Engineer: The target is 3-isopropylmalate dehydratase from Aquificaceae, possibly just one domain of it: MKVKGDVVKEILEELKSLPFVEEVYITSPREGADVGLLIKGRGKASERIHDINTAVNSVATSSDNPEEWVFVSWEWEEVEGR

The starting antibody Fv, numbered sequentially along each chain, is: VH: QVQLQESGPGLVAPSQSLSITCTVSGFPLDVSHFNWVRQPPGKGLEWLGMINVLGKTFYNSALKSRLSISKDNSKSQVFLKMNSLHTDDTARYYCARLFGRYLDYWGQGTTVTVSS VL: DIVLTQSPASLSASVGETVTITCRASGNVNNYLAWYQQKQGKSPQLLVYYASNLADGVPSRFSGSGSGTQYSLKINSLQPDDFGSYYCQHLVNGLTFGGGTKLEIK

Here is the predicted structure of the unmutated complex.
Amino acid sequence: MKVKGDVVKEILEELKSLPFVEEVYITSPREGADVGLLIKGRGKASERIHDINTAVNSVATSSDNPEEWVFVSWEWEEVEGR
Amino acid sequence: QVQLQESGPGLVAPSQSLSITCTVSGFPLDVSHFNWVRQPPGKGLEWLGMINVLGKTFYNSALKSRLSISKDNSKSQVFLKMNSLHTDDTARYYCARLFGRYLDYWGQGTTVTVSS
Amino acid sequence: DIVLTQSPASLSASVGETVTITCRASGNVNNYLAWYQQKQGKSPQLLVYYASNLADGVPSRFSGSGSGTQYSLKINSLQPDDFGSYYCQHLVNGLTFGGGTKLEIK
Repeated sequence: MKVKGDVVKEILEELKSLPFVEEVYITSPREGADVGLLIKGRGKASERIHDINTAVNSVATSSDNPEEWVFVSWEWEEVEGR
Repeated sequence: QVQLQESGPGLVAPSQSLSITCTVSGFPLDVSHFNWVRQPPGKGLEWLGMINVLGKTFYNSALKSRLSISKDNSKSQVFLKMNSLHTDDTARYYCARLFGRYLDYWGQGTTVTVSS
Repeated sequence: DIVLTQSPASLSASVGETVTITCRASGNVNNYLAWYQQKQGKSPQLLVYYASNLADGVPSRFSGSGSGTQYSLKINSLQPDDFGSYYCQHLVNGLTFGGGTKLEIK
């Protein structure tokens, strides 16, 4: 059984592998979530939502046992690329 | 801003199938998990199932053989199908958004009566 | 699977009274326990999440407490708008609801 910290670490790695993501910070979760993230990267939020949620949930809610899920709240901040 | 609206057939005969649509507005479907919950007249809440952000489904084990949940992200719709209806399936049917481990937004519900 | 048992099933009280509704879980739910209010003819609304946190817009006369297998919802100084049904809920292999508590005006 994976612990929450290991799941969060995997989520961060998955997000950082996305070509448009520059930085990811752990933040205080919004109501009902287990962890909060601030994701900084290139592009408009509306263009990135699907890819971000796919990356997060490919780890966070991938288990066939929902008790093992990690509920993530995330926010996006558009920044200039490098 | 966030709204969930259920739409169903109203009256259905026993042994037929029930189809209900939840239309979502105010946020994209692929950012949330959705649940179906029903409430028979004068009774409590019964969870039917959920569909997660990735489209994976989970069902109440007592009803699993009769249930199918699906969604269409492009139409912002979540669907419930229940086969082999009984009069005991008469209830108000709700869709609700799961945020964290809790249902933070509920539709108004739609009443389905199963009767000859 | 977790079973949630609410008590009492129904309760009559007067405006201004303080009432307490309980929810017992068949196993430890680690404070992942919510309360919902359902007014007559309306959809349920989230009141409390994570055992003791009030949802946005919920009056401070509502409070949740408990840990492990035993949880409570307390309503101080009942108002006419507080009458209806109350449900506890936990997420395990799906969502599990308590059987409900109907709060009626005396």

All structures and outcomes here are model predictions, untested by experiment.

Would a candidate with VH D30S and L54I be preferred over the starting design, our template?

Analyst: No, neither is predicted to bind better. In CDR-H1, Ser30 gives up the hydrogen bonds from Asp30 to target His50 and the Asn53 backbone. In CDR-H2, Ile54 keeps target Asn57 and adds Thr54. Losses and gains may cancel, and the template stays.

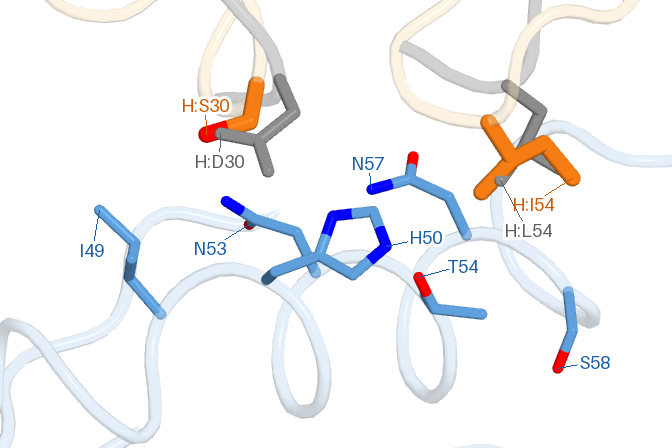
VH D30S and L54I near target His50, Asn53, Thr54 and Asn57, with old side chains gray, new ones orange and target residues blue. In every panel, a dashed line is a polar contact in that particular model; the description keeps to bonds found in a majority of the models.

Engineer: How should VH V31I affect complex formation?

Analyst: It is predicted to make little difference. Val31 rests against target Ile49 and Asn53, while the larger isoleucine keeps only Asn53. Valine stays.

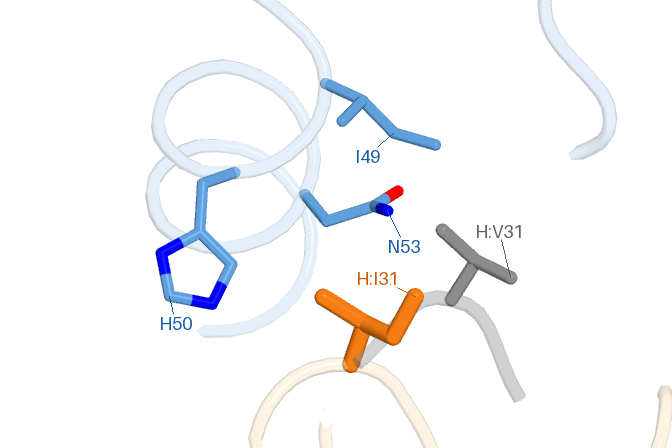
VH V31I beside target Ile49, His50 and Asn53.

Engineer: Is VH R101S with VL Y49R worse than the template?

Analyst: Yes, predicted binding is worse. Arg101 in CDR-H3 forms a salt bridge with target Asp34, hydrogen-bonds to the Trp69 backbone and lies against Phe71. Serine, short and uncharged, only grazes Phe71. In the VL framework, Arg49 contacts target Gly32 where tyrosine met Glu31. The lost salt bridge is a plausible cause, though either mutation could contribute.

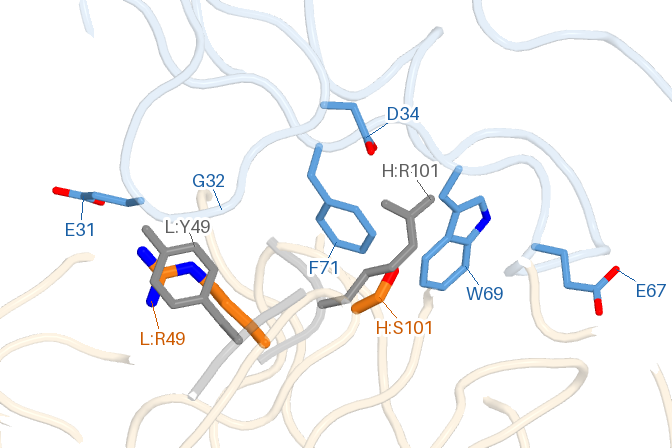
VH R101S and VL Y49R with target Glu31, Gly32, Asp34, Trp69 and Phe71.

Engineer: Would VH G100A with R101L be preferred?

Analyst: No, the template is predicted to bind far better, and this candidate has no reliable docked position. Leucine cannot replace the charge pairing of Arg101 with target Asp34. Alanine also restricts the loop where Gly100 skimmed target Gly32, Ala33 and Phe71, so the blame cannot be divided.

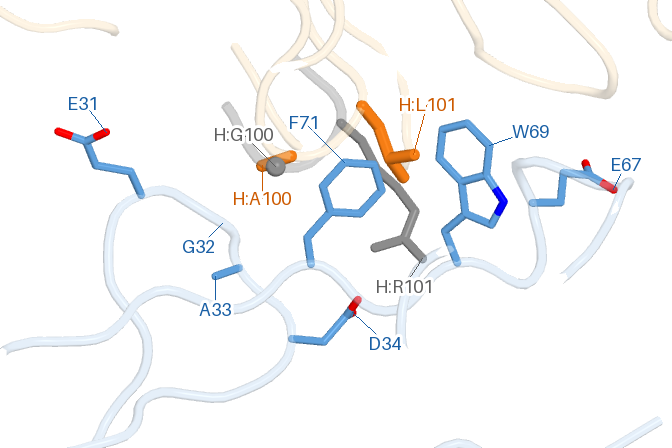
VH G100A and R101L near target Gly32, Ala33, Asp34 and Phe71.

Engineer: What do you predict for VL L91F?

Analyst: Complex formation is predicted to be favored. Leu91 in CDR-L3 contacts only target Phe71, while phenylalanine also reaches Pro66 and Trp69. Its broad ring probably fits this hydrophobic patch better. The antibody also shifts, bringing VH Val31 against target His50 and VH Leu54 against Ser58 and Ser62. This becomes the template.

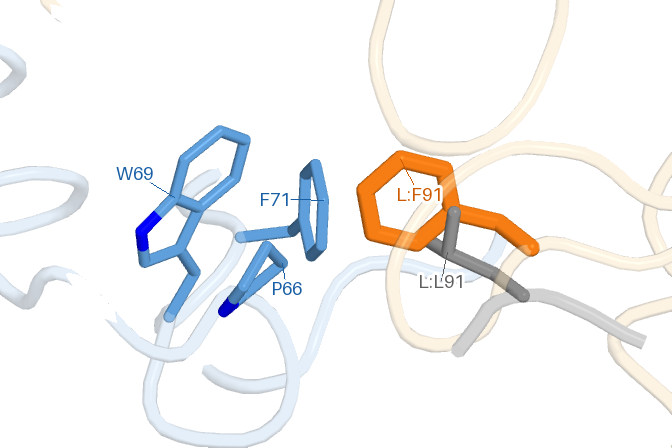
VL L91F with target Pro66, Trp69 and Phe71.

Engineer: Is VL Y49L worse than this template?

Analyst: No, it is predicted to be equivalent. Leucine leans on target Glu31 as tyrosine does, suggesting that the ring is dispensable here. Tyrosine stays.

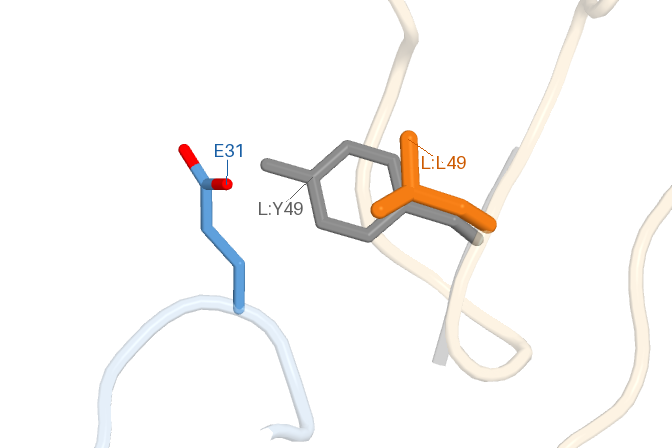
VL Y49L beside target Glu31.

Engineer: Would VH D30P with R101K be preferred?

Analyst: No, the template is expected to bind better. Proline loses the hydrogen bond from Asp30 to target His50. Lysine keeps the Asp34 salt bridge and Phe71 contact, but lacks the bond Arg101 now makes to the target's Gly32 backbone. Keeping the charge does not rescue this pair, though proline could be responsible.

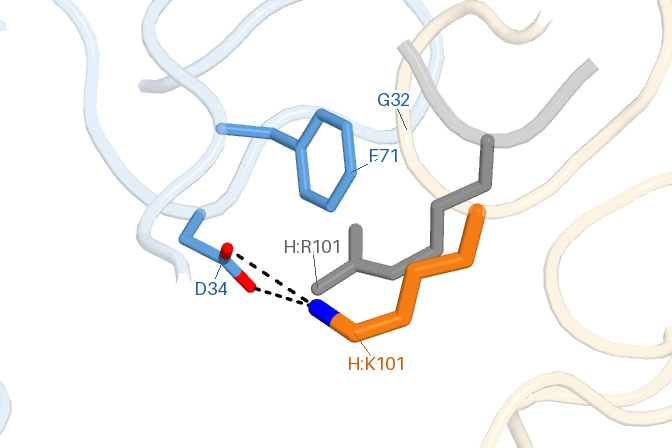
VH R101K with target Gly32, Asp34 and Phe71.

Engineer: Predict the outcome of VL Y32I with Y49N.

Analyst: Complex formation should be about unchanged. Tyr32 in CDR-L1 touches target Gly32 and hydrogen-bonds to Asp34, whereas isoleucine makes no lasting contact. Asn49 only brushes target Glu31. Both tyrosines are kept, although their contacts appear expendable.

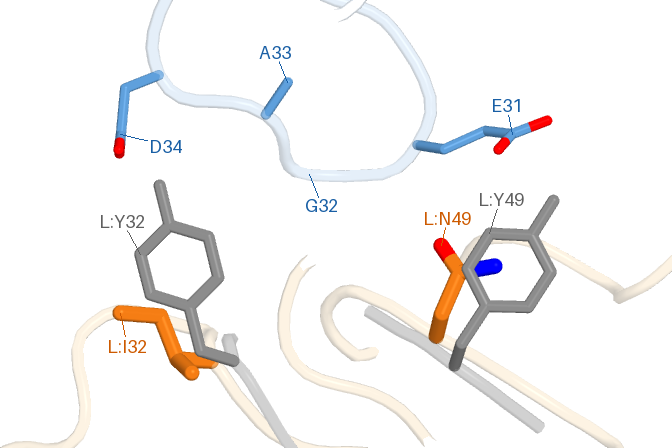
VL Y32I and Y49N near target Glu31, Gly32 and Asp34.

Engineer: Is VH F99Y with VL N93S worse?

Analyst: No, predicted binding is comparable. In CDR-H3, the tyrosine hydroxyl allows a hydrogen bond to target Glu31, which Phe99 hardly reaches. In CDR-L3, the shorter serine loses the bond from Asn93 to target Glu67. One may offset the other, and neither is adopted.

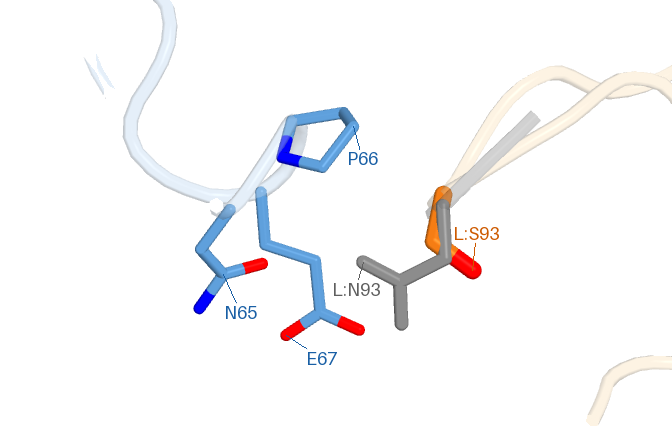
VL N93S near target Asn65, Pro66 and Glu67.

Engineer: Would VH V53Q with R101T be preferred?

Analyst: No, predicted binding is far worse, with no dependable model of the complex. Glutamine replaces the compact CDR-H2 valine against target Asn57, and threonine removes the charge facing Asp34. I suspect the loss of Arg101, though it never changes alone.

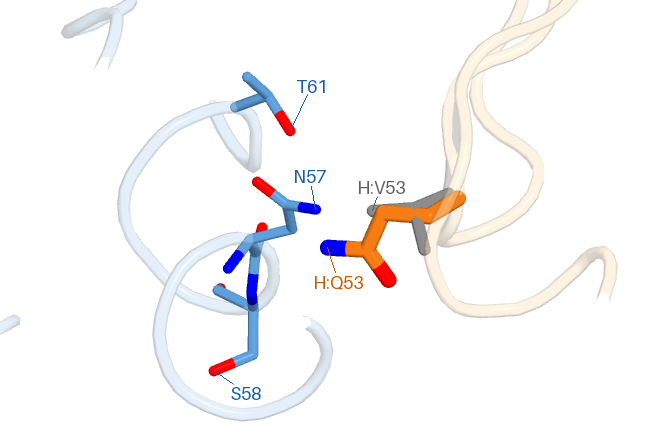
VH V53Q near target Asn57, Ser58 and Thr61.

Engineer: What happens with VH V53F and VL Y32W?

Analyst: Complex formation is predicted to be disfavored. VH Phe53 spreads beyond target Asn57 to Thr54 and Ser58, but VL Trp32 loses the hydrogen bond to Asp34. VH Leu54 and Lys56 also lose contacts with target Ser62, and VL Asn93 its bond to Glu67. The added bulk may disturb how the neighboring loops sit.

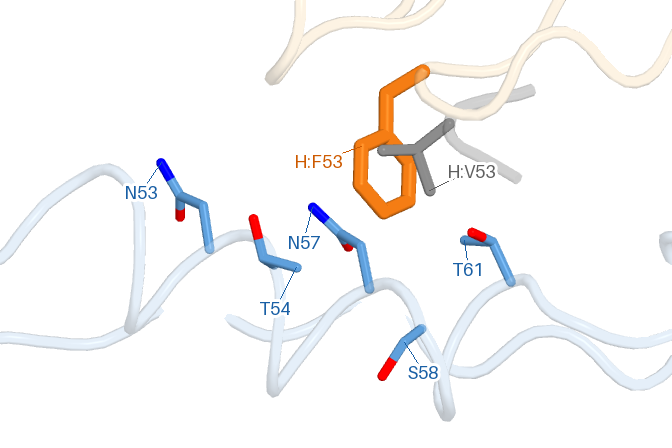
VH V53F with target Thr54, Asn57 and Ser58.

Engineer: Is VH F99Y with G100F worse?

Analyst: No, it is predicted to bind better. Gly100 scarcely meets target Phe71, whereas phenylalanine covers Gly32, Ala33, Phe71, Val72 and Ser73. Tyr99 only skims target Arg30. Filling empty space with a ring is the likelier explanation, although the mutations are not separated. Both enter the template.

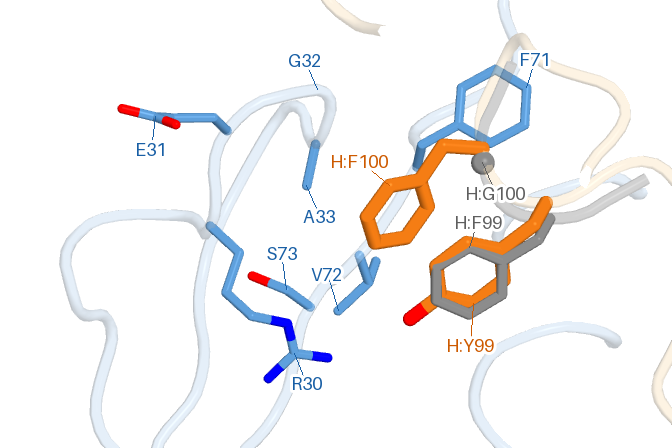
VH F99Y and G100F with target Arg30, Gly32, Ala33, Phe71, Val72 and Ser73.

Engineer: Would VH F58R with F100L be preferred?

Analyst: No, the template is predicted to bind better. Phe58 in CDR-H2 spans target Asp64, Pro66 and Trp69, while arginine retains only Pro66 and forms no salt bridge with Asp64. Leu100 keeps target Ala33 and Phe71 and adds Glu31, but loses Gly32, Val72 and Ser73. Losing either flat ring could explain the decline.

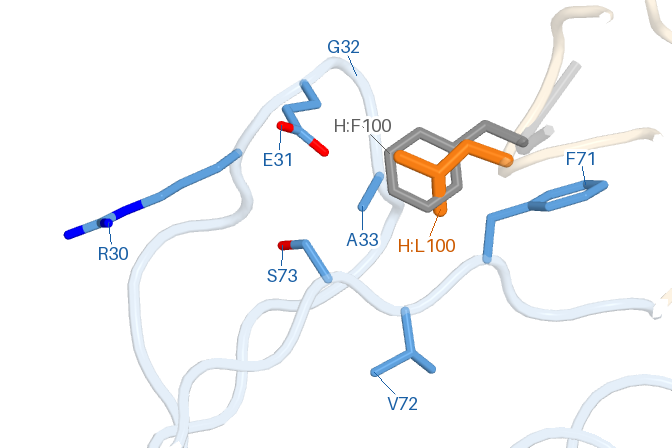
VH F100L near target Glu31, Ala33, Phe71, Val72 and Ser73.

Engineer: Predict the outcome of VH V31I with Y102R.

Analyst: Complex formation is predicted to be favored. Ile31 contacts target His50 and Asn53, just as valine does. Tyr102 in CDR-H3 has no stable contact, but arginine hydrogen-bonds to the target's Glu31 backbone. VH Tyr99 and Phe100 also engage Glu31, while Arg101 loses its Gly32 bond. Since V31I alone was neutral on an earlier template, Arg102 beside this acidic loop is the likelier contributor. Both are carried forward.

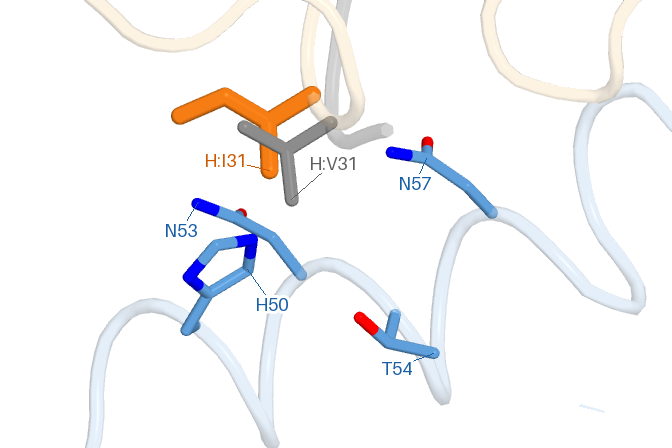
VH V31I near target His50 and Asn53.

Engineer: Is VL V92S with N93S worse?

Analyst: No, it is predicted to be about equal. Both CDR-L3 residues rest on target Glu67, and the serines merely graze it and Pro66, suggesting that this edge contributes little. The template stays.

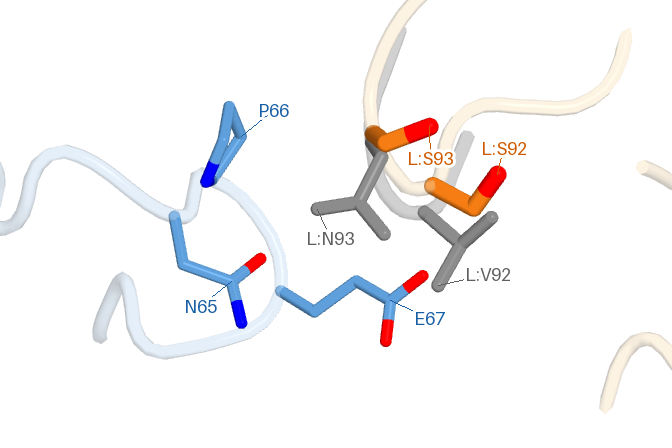
VL V92S and N93S near target Pro66 and Glu67.

Engineer: Which design is best overall?

Analyst: The one carrying VH V31I, F99Y, G100F and Y102R with VL L91F. It is predicted to bind far better than the start, with a confidently modelled interface: VH: QVQLQESGPGLVAPSQSLSITCTVSGFPLDISHFNWVRQPPGKGLEWLGMINVLGKTFYNSALKSRLSISKDNSKSQVFLKMNSLHTDDTARYYCARLYFRRLDYWGQGTTVTVSS VL: DIVLTQSPASLSASVGETVTITCRASGNVNNYLAWYQQKQGKSPQLLVYYASNLADGVPSRFSGSGSGTQYSLKINSLQPDDFGSYYCQHFVNGLTFGGGTKLEIK

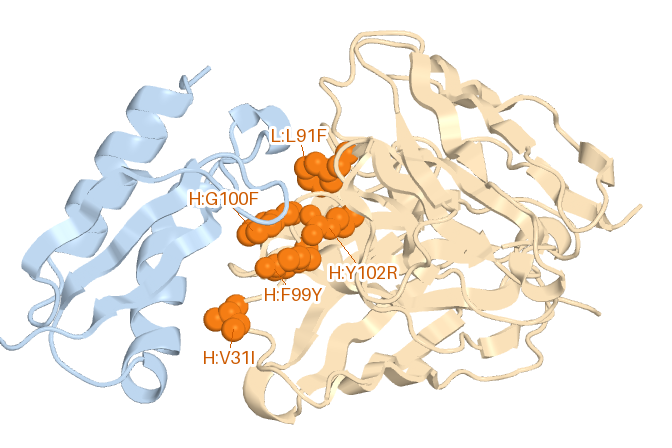
The final complex, with the target pale blue, the binder pale orange and side chains that differ from the start as orange spheres.

Engineer: What does this target want from a binder?

Analyst: The predictions favor aromatic rings on its hydrophobic surface: VL Phe91 against target Pro66, Trp69 and Phe71, probably joined by VH Phe100 over Ala33 and Phe71 through Ser73, and VH Phe58 over Pro66 and Trp69.

They also favor positive charges and hydrogen-bond donors near its acidic loops. VH Arg101 pairs with target Asp34, VH Lys56 pairs with Asp64, and VH Tyr99 and Arg102 bond to Glu31. Along the target helix, VH Asp30 and Ile31 meet His50, and compact VH Val53 sits on Asn57.

VL positions 32, 49, 92 and 93 tolerate smaller side chains. The models argue against replacing VH Arg101, giving up the rings at VH 58 and 100, or enlarging VH 53 and VL 32 together, though each warning rests on paired mutations.